Mutational analysis of a nanobody modelled against a FlgN family protein

The starting design is a 113-residue nanobody (VHH) that lies against a helical surface of a FlgN family protein, using its framework as well as its three CDR loops. All structures and binding effects described here are predictions, and none has been measured. Residues are numbered sequentially along each chain, without an antibody numbering scheme.

Target sequence: MNNLLTTLDKMQEVLSSLREVMNEEQQQLASGLINGNLLQRITEDKSALLSTLNYLDEMRRTTEQSVGTQAPYRGNSDMARRWTAIQKHTCQLRDANTHNGLLLQQQMRFTNDALSVLKPHQTQAFYGPDGLGKGQSTLSRKG

Starting nanobody sequence: QVQLQESGGGLVQAGGSLRLSCAASGNISSLRIMGWYRQAPGKEREFVAAIFSDGLTLYADSVKGRFTISRDNAKNTVYLQMNSLKPEDTAVYYCASISDGYWGQGTQVTVSS

Backbone model:
């Protein structure tokens, strides 16, 4: 039982760190000033936090089997409260990720509009996203 | 802030062992979650192991039972003991402060068959 509470607390710690990274991403995208190197670092940080969260969730499920309980932990208010917070934060992060994706699309559209004004003198354009190292990671097959 | 320096990589035959070290310097008070990641040529970076400040550990399924992550908080150093190495473990191994987004430069591990 203490191991399960500890696992839930570690999941909340990882979610808090992920929220901070997502807030930083939103601020960069909303500023209208694209910093490709910073967005690439943010992408790597999000990936690391998400993989850590996934392995914590696997540990949670294994611990549930060991102690004979399961989410949403009805009958144990300490665990149920933690689980509810985890679910709420996870939903908020999904919404933030969707919002940041829309902001990125909007920024890419503004950049393309500016390039269209200049097109008569450009010899070619790679039509992939700008900052392709970061954009390629964002638009690549795994992401 | 925080600087991470990996060491201990090298060439080893299949079945062999290596121990990686990750020394942290700078503002250390924020190293709550430390981890190891690896990237093989032509592949995306993948999770290997993580350790929390209280000693809780996590492992990728591909390394469970073969790798052991540990930390010495007095030395601000994280270790990855790698046993029973396979050619599939060949990669650049990166140390990271997962909670704060700091990364080392990586150390090469090459496992020959």
């Amino acid at each position: 039982m203490n191991n399960l509470l500890t696992t839930l607390d570690k999941m909340q710690e990882v979610l808090s760190s992920l929220r901070e990274v997502m807030n930083e991403e939103q601020q960069q995208l909303a500023s209208g000033l694209i910093n490709g190197n910073l967005l690439q670092r943010i992408t790597e940080d999000k990936s690391a936090l998400l993989s850590t969260l996934n392995y914590l969730d696997e540990m949670r499920r294994t611990t549930e089997q060991s102690v004979g309980t399961q989410a949403p932990y009805r009958g144990n208010s300490d665990m149920a409260r933690r689980w509810t917070a985890i679910q709420k934060h996870t939903c908020q992060l999904r919404d933030a990720n969707t919002h940041n994706g829309l902001l990125l699309q909007q920024q890419m559209r503004f950049t393309n509009d500016a390039l269209s004004v200049l097109k008569p003198h450009q010899t070619q354009a790679f039509y992939g996203p700008d900052g392709l190292g970061k954009g390629q990671s964002t638009l690549s097959r795994k992401g | 802030q925080v600087q991470l320096q990996e060491s201990g990589g090298g060439l080893v035959q299949a079945g062999g062992s290596l121990r990686l070290s990750c020394a942290a310097s700078g503002n250390i008070s924020s190293l709550r979650i430390m981890g190891w990641y690896r990237q093989a040529p032509g592949k995306e970076r993948e999770f290997v192991a993580a350790i929390f400040s209280d000693g809780l550990t996590l492992y990728a399924d591909s390394v469970k039972g073969r790798f052991t992550i540990s930390r010495d908080n007095a030395k601000n150093t994280v270790y990855l003991q790698m046993n029973s190495l396979k050619p599939e473990d060949t990669a650049v191994y990166y140390c990271a402060s997962i909670s704060d987004g700091y990364w080392g430069q990586g150390t090469q591990v090459t496992v020959s068959s």

In CDR1 of the binder, R32 forms a salt bridge with target E13, and I33 rests against the same residue. In CDR2, F52, L56 and L58 together cover target K10, V14, Y55, L56 and M59, while binder D54 pairs with the charge of K10. In CDR3, I98 sits on target A48 and L49.

From the framework, F47 and A60 meet target Y55, Y37 hydrogen-bonds to target T52 and the backbone of A48, and W103 hydrogen-bonds to target D45. Binder D61 lies near target E58, which is also negatively charged. All mutations are in the binder, and each variant is compared with its parent, the best design up to that point.

1. I98P is predicted to boost binding by a large margin. Proline keeps the contacts that isoleucine makes from CDR3 to target A48 and L49. Elsewhere, binder W103 gains a contact with target E44, and binder Y37 loses both of its hydrogen bonds. This exchange does not readily account for so large a gain. One possibility is that the proline ring, which restricts the backbone, holds CDR3 in a suitable shape while still offering a compact nonpolar surface. The variant becomes the parent.

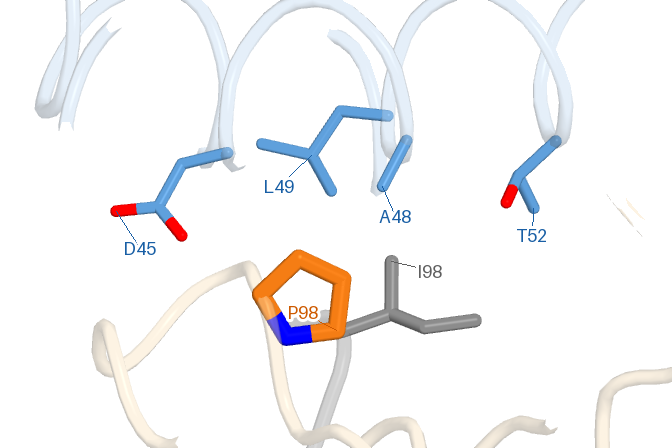
Binder mutation I98P beside target D45, A48, L49 and T52, with the old side chain in gray, the new one in orange and target residues in blue. Each close-up shows one of several predicted models, with close polar atoms joined by dashes; only those that persist from model to model count as bonds in the text.

2. Y59F is expected to make little difference. Tyrosine at this CDR2 position only grazes target Y55, and phenylalanine does the same. The hydroxyl group appears to have no role at the interface, and the parent is retained.

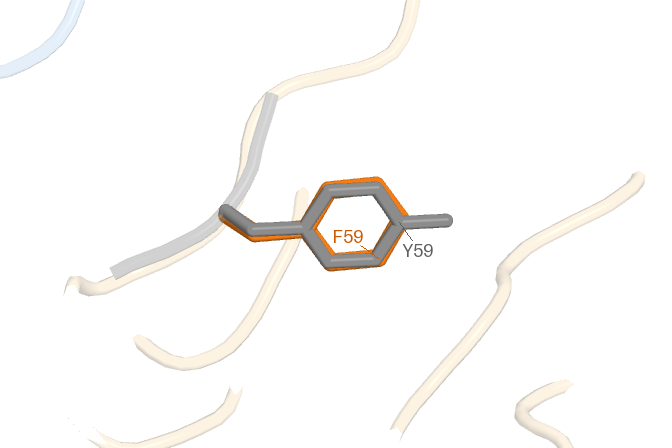
Binder mutation Y59F, with no target residue close enough to be drawn.

3. S99I is strongly disfavored by the calculation. The parent's serine, in CDR3, makes only slight contact with target S17 and L49. With isoleucine, a backbone hydrogen bond forms to S17, but the nanobody shifts on the target. Binder Y37 recovers its hydrogen bond to target T52, while binder F52 loses target V14 and binder W103 loses target E44. The larger nonpolar side chain may fit only at the cost of packing elsewhere, and it is not kept.

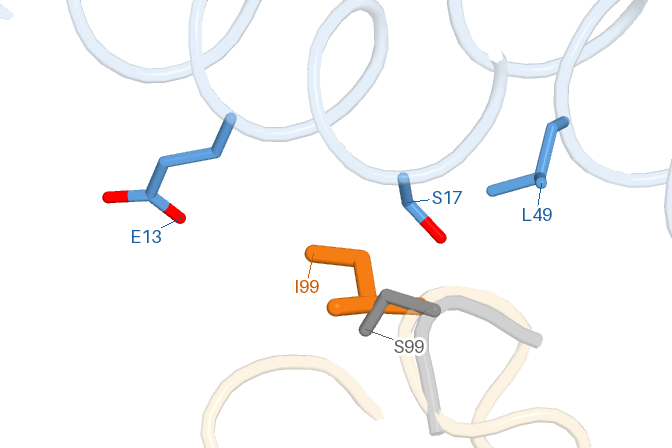
Binder mutation S99I near target E13, S17 and L49, with the parent laid onto the variant's pose.

4. P98Y is expected to hurt severely. Proline sits against target A48 and L49, whereas the tyrosine variant cannot be placed reliably on the target, so its contacts are unknown. This spot accepts isoleucine and proline, which suggests that an aromatic ring is too bulky for it. Any backbone restraint from proline is also lost. P98 stays.

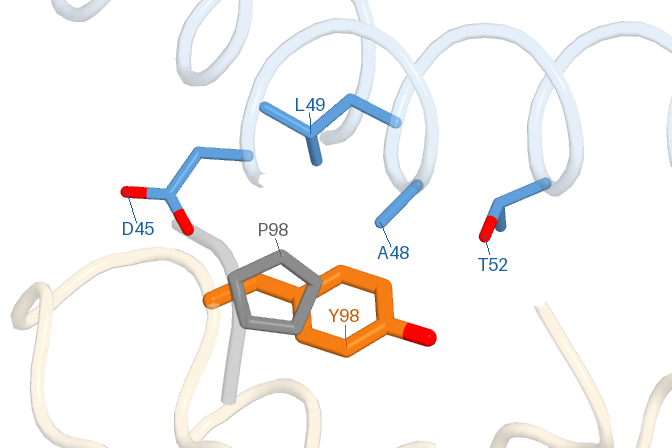
Binder mutation P98Y with target D45, A48, L49 and T52.

5. D54W+T57L+L58Q+G101N is predicted to diminish binding sharply, and no dependable model of the complex emerges. In the parent, D54 forms the salt bridge to target K10, and L58 lies on target Y55, L56 and M59. Binder T57 is at the fringe near target M59, as is G101 near target R41 and D45. Removing a charge pair and putting a polar amide on a hydrophobic patch are both plausible costs, but the four effects cannot be separated. The parent is unchanged.

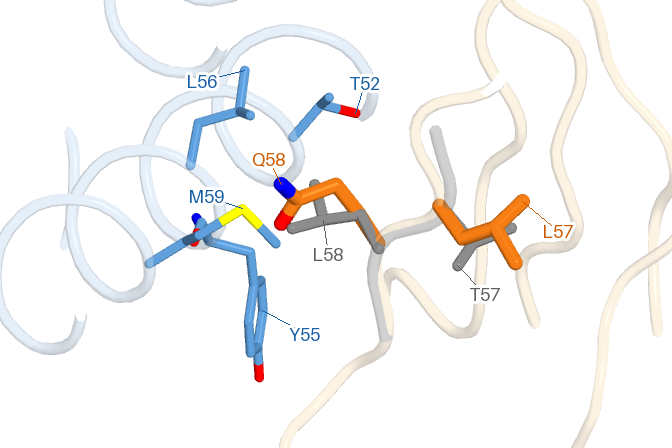
Binder mutations L58Q and T57L near target T52, Y55, L56 and M59, with the variant laid onto the parent's pose.

6. L56F is favored by the calculation. In the parent, this CDR2 leucine packs only against target K10. Phenylalanine keeps that contact and extends to target T6, L56 and M59, although binder F52 gives up its own contact with target L56. The broad ring probably buries more nonpolar surface, including the hydrocarbon part of the lysine side chain. F56 is carried forward alongside P98.

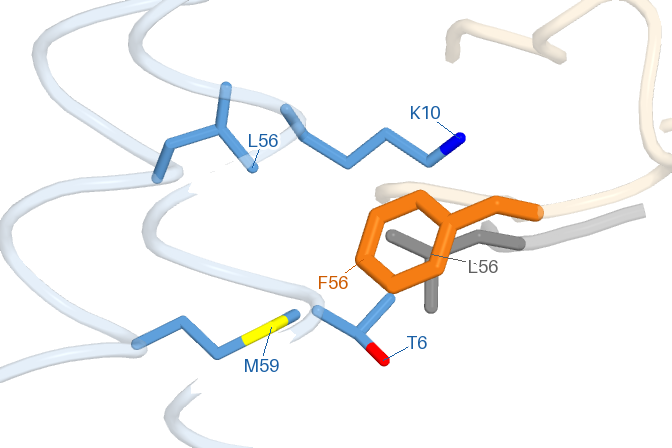
Binder mutation L56F with target T6, K10, L56 and M59.

7. S99G is predicted to leave binding essentially unchanged. The serine's slight contacts with target S17 and L49 give way to a backbone hydrogen bond to target D45. The backbone of binder G101 also bonds to D45, and binder I33 gains a contact with target V14. These additions bring no clear advantage, perhaps because glycine also makes the loop more flexible. The serine side chain appears dispensable, but the parent stays as it is.

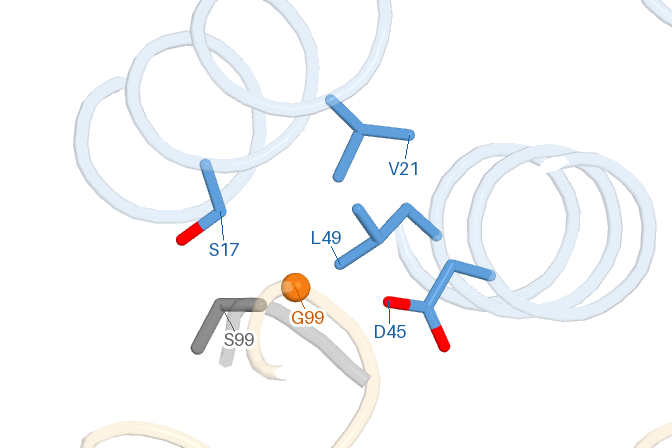
Binder mutation S99G with target S17, V21, D45 and L49.

8. F56S is expected to hurt greatly. Where phenylalanine spans target T6, K10, L56 and M59, serine hardly reaches even K10. A short polar side chain leaves this surface uncovered, which supports the inference that nonpolar bulk is what matters at binder position 56. F56 is retained.

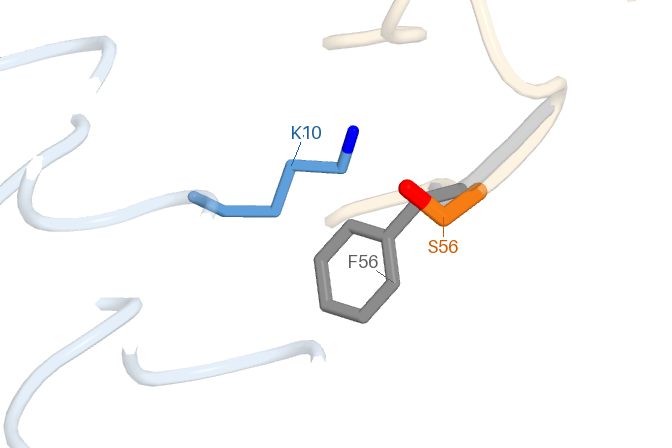
Binder mutation F56S near target K10, with the parent laid onto the variant's pose.

9. Y59S is neither favored nor disfavored by the calculation. Serine, like tyrosine, has only marginal contact with target Y55, and a new contact between binder I33 and target V14 brings no evident benefit. Together with Y59F, this indicates that the interface needs neither the hydroxyl nor the ring of binder Y59. The mutation is not adopted.

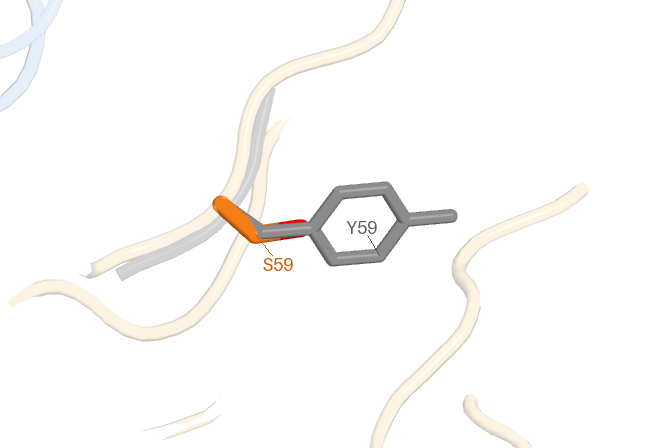
Binder mutation Y59S, with no target residue near enough to be shown.

10. F52L is predicted to diminish binding. The CDR2 phenylalanine lies on target K10 and V14, while leucine keeps K10 and trades V14 for E13. Binder I33 picks up V14, and binder S53 gains hydrogen bonds to target K10 and E13, but these do not compensate. The aromatic ring probably fills the site better than the smaller leucine, and exposed hydrogen bonds may add little because they compete with water. F52 stays.

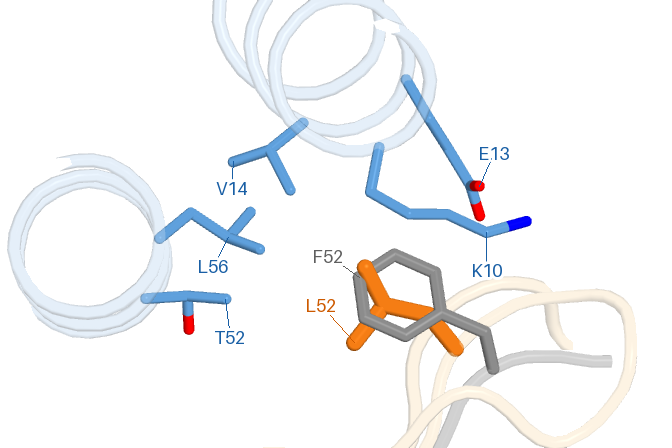
Binder mutation F52L with target K10, E13, V14, T52 and L56.

11. F52L+D54P+F56Y+L58V is heavily disfavored by the calculation, which finds no trustworthy placement for the variant. The four CDR2 positions supply the parent's salt bridge to target K10 and much of its packing on target T6, K10, V14, T52, Y55, L56 and M59. F52L is already predicted to be harmful alone, and proline at binder position 54 removes the charge and may distort the turn. The share of each mutation is unresolved, and none is carried forward.

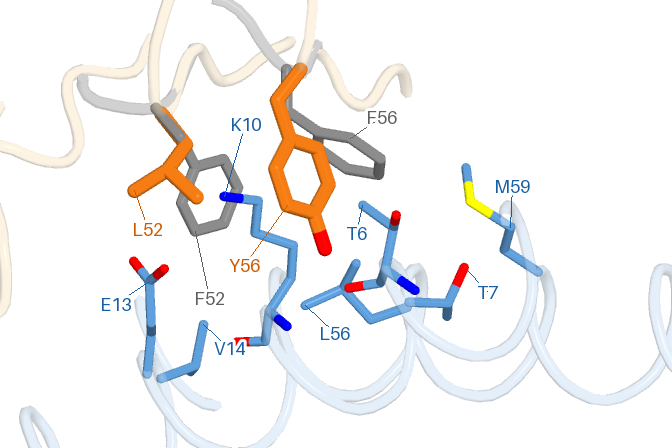
Binder mutations F56Y and F52L near target T6, T7, K10, E13, V14, L56 and M59, with the variant laid onto the parent's pose.

12. L31F+T57P+L58V+S99T is expected to help. Threonine at binder position 99 turns a marginal contact into packing and a hydrogen bond with target S17. Binder V58 still covers target Y55, L56 and M59 but, being shorter than leucine, no longer reaches target T52, which binder F47 and F52 now contact. Binder I33 gains target V14, while binder F56 loses target L56. Binder P57 just brushes target M59, and position 31 in CDR1 has no consistent contact before or after. The new hydrogen bond, the repacking or a stiffer CDR2 could each contribute, so the gain belongs to the set as a whole. All four mutations enter the parent.

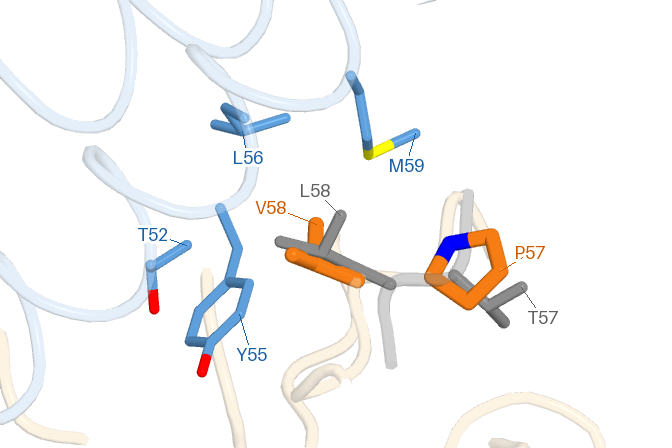
Binder mutations L58V and T57P with target T52, Y55, L56 and M59.

13. F56Q is predicted to diminish binding substantially. Glutamine keeps the contact with target K10 but loses those with T6 and M59. It is longer than serine and still fares poorly, so reaching the lysine appears insufficient, and a broad hydrophobic face is the likelier requirement. The parent keeps F56.

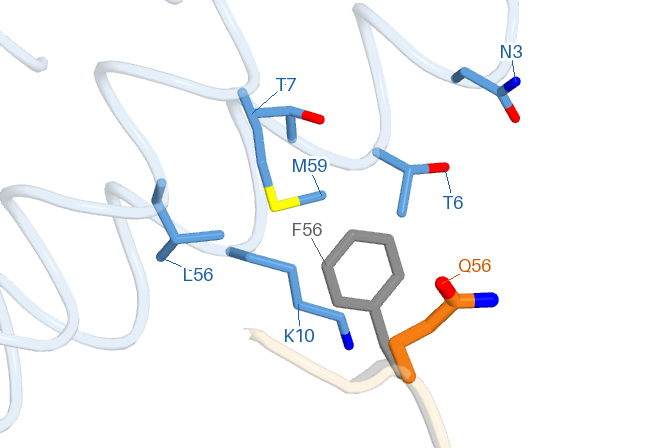
Binder mutation F56Q with target N3, T6, T7, K10, L56 and M59.

14. F52N+D54N+F56Q+T99S is expected to hurt badly, and its position on the target is too uncertain to assign contacts. Amides replace both CDR2 rings, including F52, which in this parent contacts target K10, E13, V14, T52 and L56. D54N removes the charge that pairs with target K10, and T99S trims the residue lying on target S17. F56Q alone carries a large predicted penalty, so the result says little about the other three mutations. The variant is set aside.

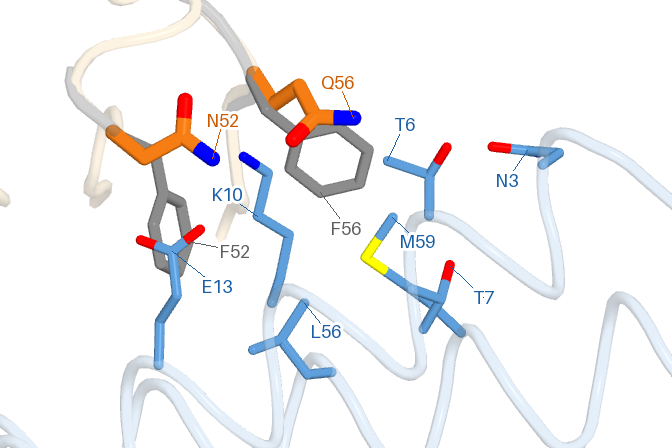
Binder mutations F52N and F56Q near target N3, T6, T7, K10, E13, L56 and M59, with the variant laid onto the parent's pose.

15. R32K is expected neither to help nor to hurt appreciably. In the parent, this CDR1 arginine forms a salt bridge with target E20, rather than with E13 as in the starting design. Lysine keeps the positive charge but only skims target S17 and E20. The salt bridge therefore seems to contribute little, though this mutation does not test the charge itself. R32 remains.

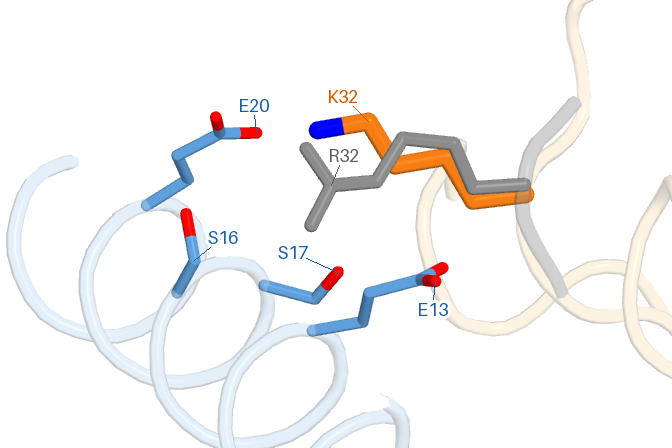
Binder mutation R32K with target E13, S16, S17 and E20.

16. T99Y is disfavored by the calculation. Tyrosine still packs against target S17 and adds packing and a hydrogen bond at target E20, but the hydrogen bond to S17 disappears. Binder I33 also loses target V14, and binder G101 and W103 both lose their contacts with target R41. As with isoleucine, a larger residue here appears to gain local contacts while loosening others. T99 is kept.

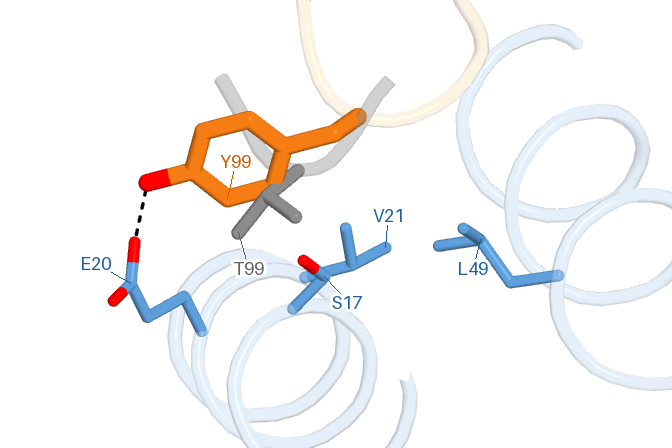
Binder mutation T99Y with target S17, E20, V21 and L49.

17. F52S is predicted to diminish binding drastically. The parent's ring reaches target K10, E13, V14, T52 and L56, while the serine variant yields no reliable binding mode. Predicted binding falls with leucine and falls much further with serine, consistent with a site that needs to be filled by a large hydrophobic group. The parent stands.

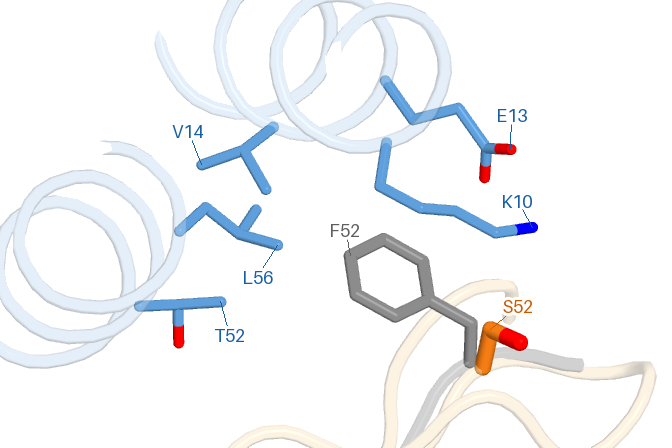
Binder mutation F52S near target K10, E13, V14, T52 and L56, with the variant laid onto the parent's pose.

The best design overall is variant 12, which differs from the start by L31F+L56F+T57P+L58V+I98P+S99T. It is predicted to bind far better than the starting design, and its interface is modelled with confidence.

Final nanobody sequence: QVQLQESGGGLVQAGGSLRLSCAASGNISSFRIMGWYRQAPGKEREFVAAIFSDGFPVYADSVKGRFTISRDNAKNTVYLQMNSLKPEDTAVYYCASPTDGYWGQGTQVTVSS

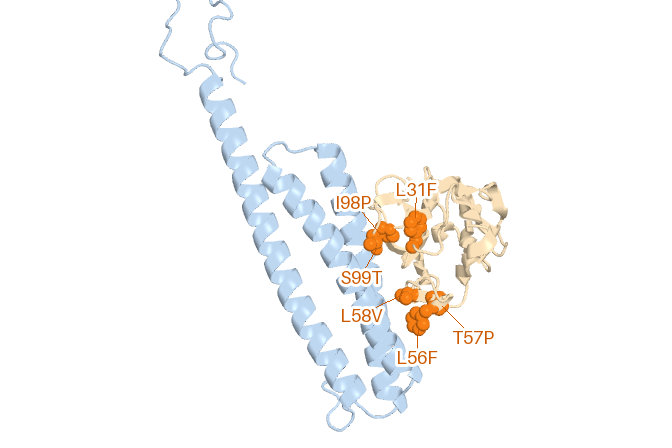
The final complex, with the target in pale blue, the binder in pale orange and the side chains that differ from the start as orange spheres.

Against this target, the predictions favor broad hydrophobic coverage from CDR2. Phenylalanine is the preferred residue among those tried at binder position 52, over target K10, V14, T52 and L56, and at binder position 56, over target T6, K10 and M59. An aliphatic residue at binder position 58, leucine or valine, covers target Y55, L56 and M59. Binder D54 supplies a counter-charge for target K10, although its value is never tested alone.

In CDR3, the predictions favor compact residues: proline at position 98 against target A48 and L49, and a small residue at position 99, where threonine can hydrogen-bond to target S17. The framework completes the modelled interface, with binder F47 on target S51, T52 and Y55, binder W103 on target R41, E44, D45 and A48, and binder R45 paired with target E44. These framework residues are untested, as is the like-charge pairing of binder D61 with target E58.

Binder position 59 appears tolerant, and position 32 accepts either arginine or lysine. The changes to avoid, according to the predictions, are smaller or polar side chains at binder positions 52 and 56, tyrosine at 98, and bulky residues at 99, even when they bring new hydrogen bonds.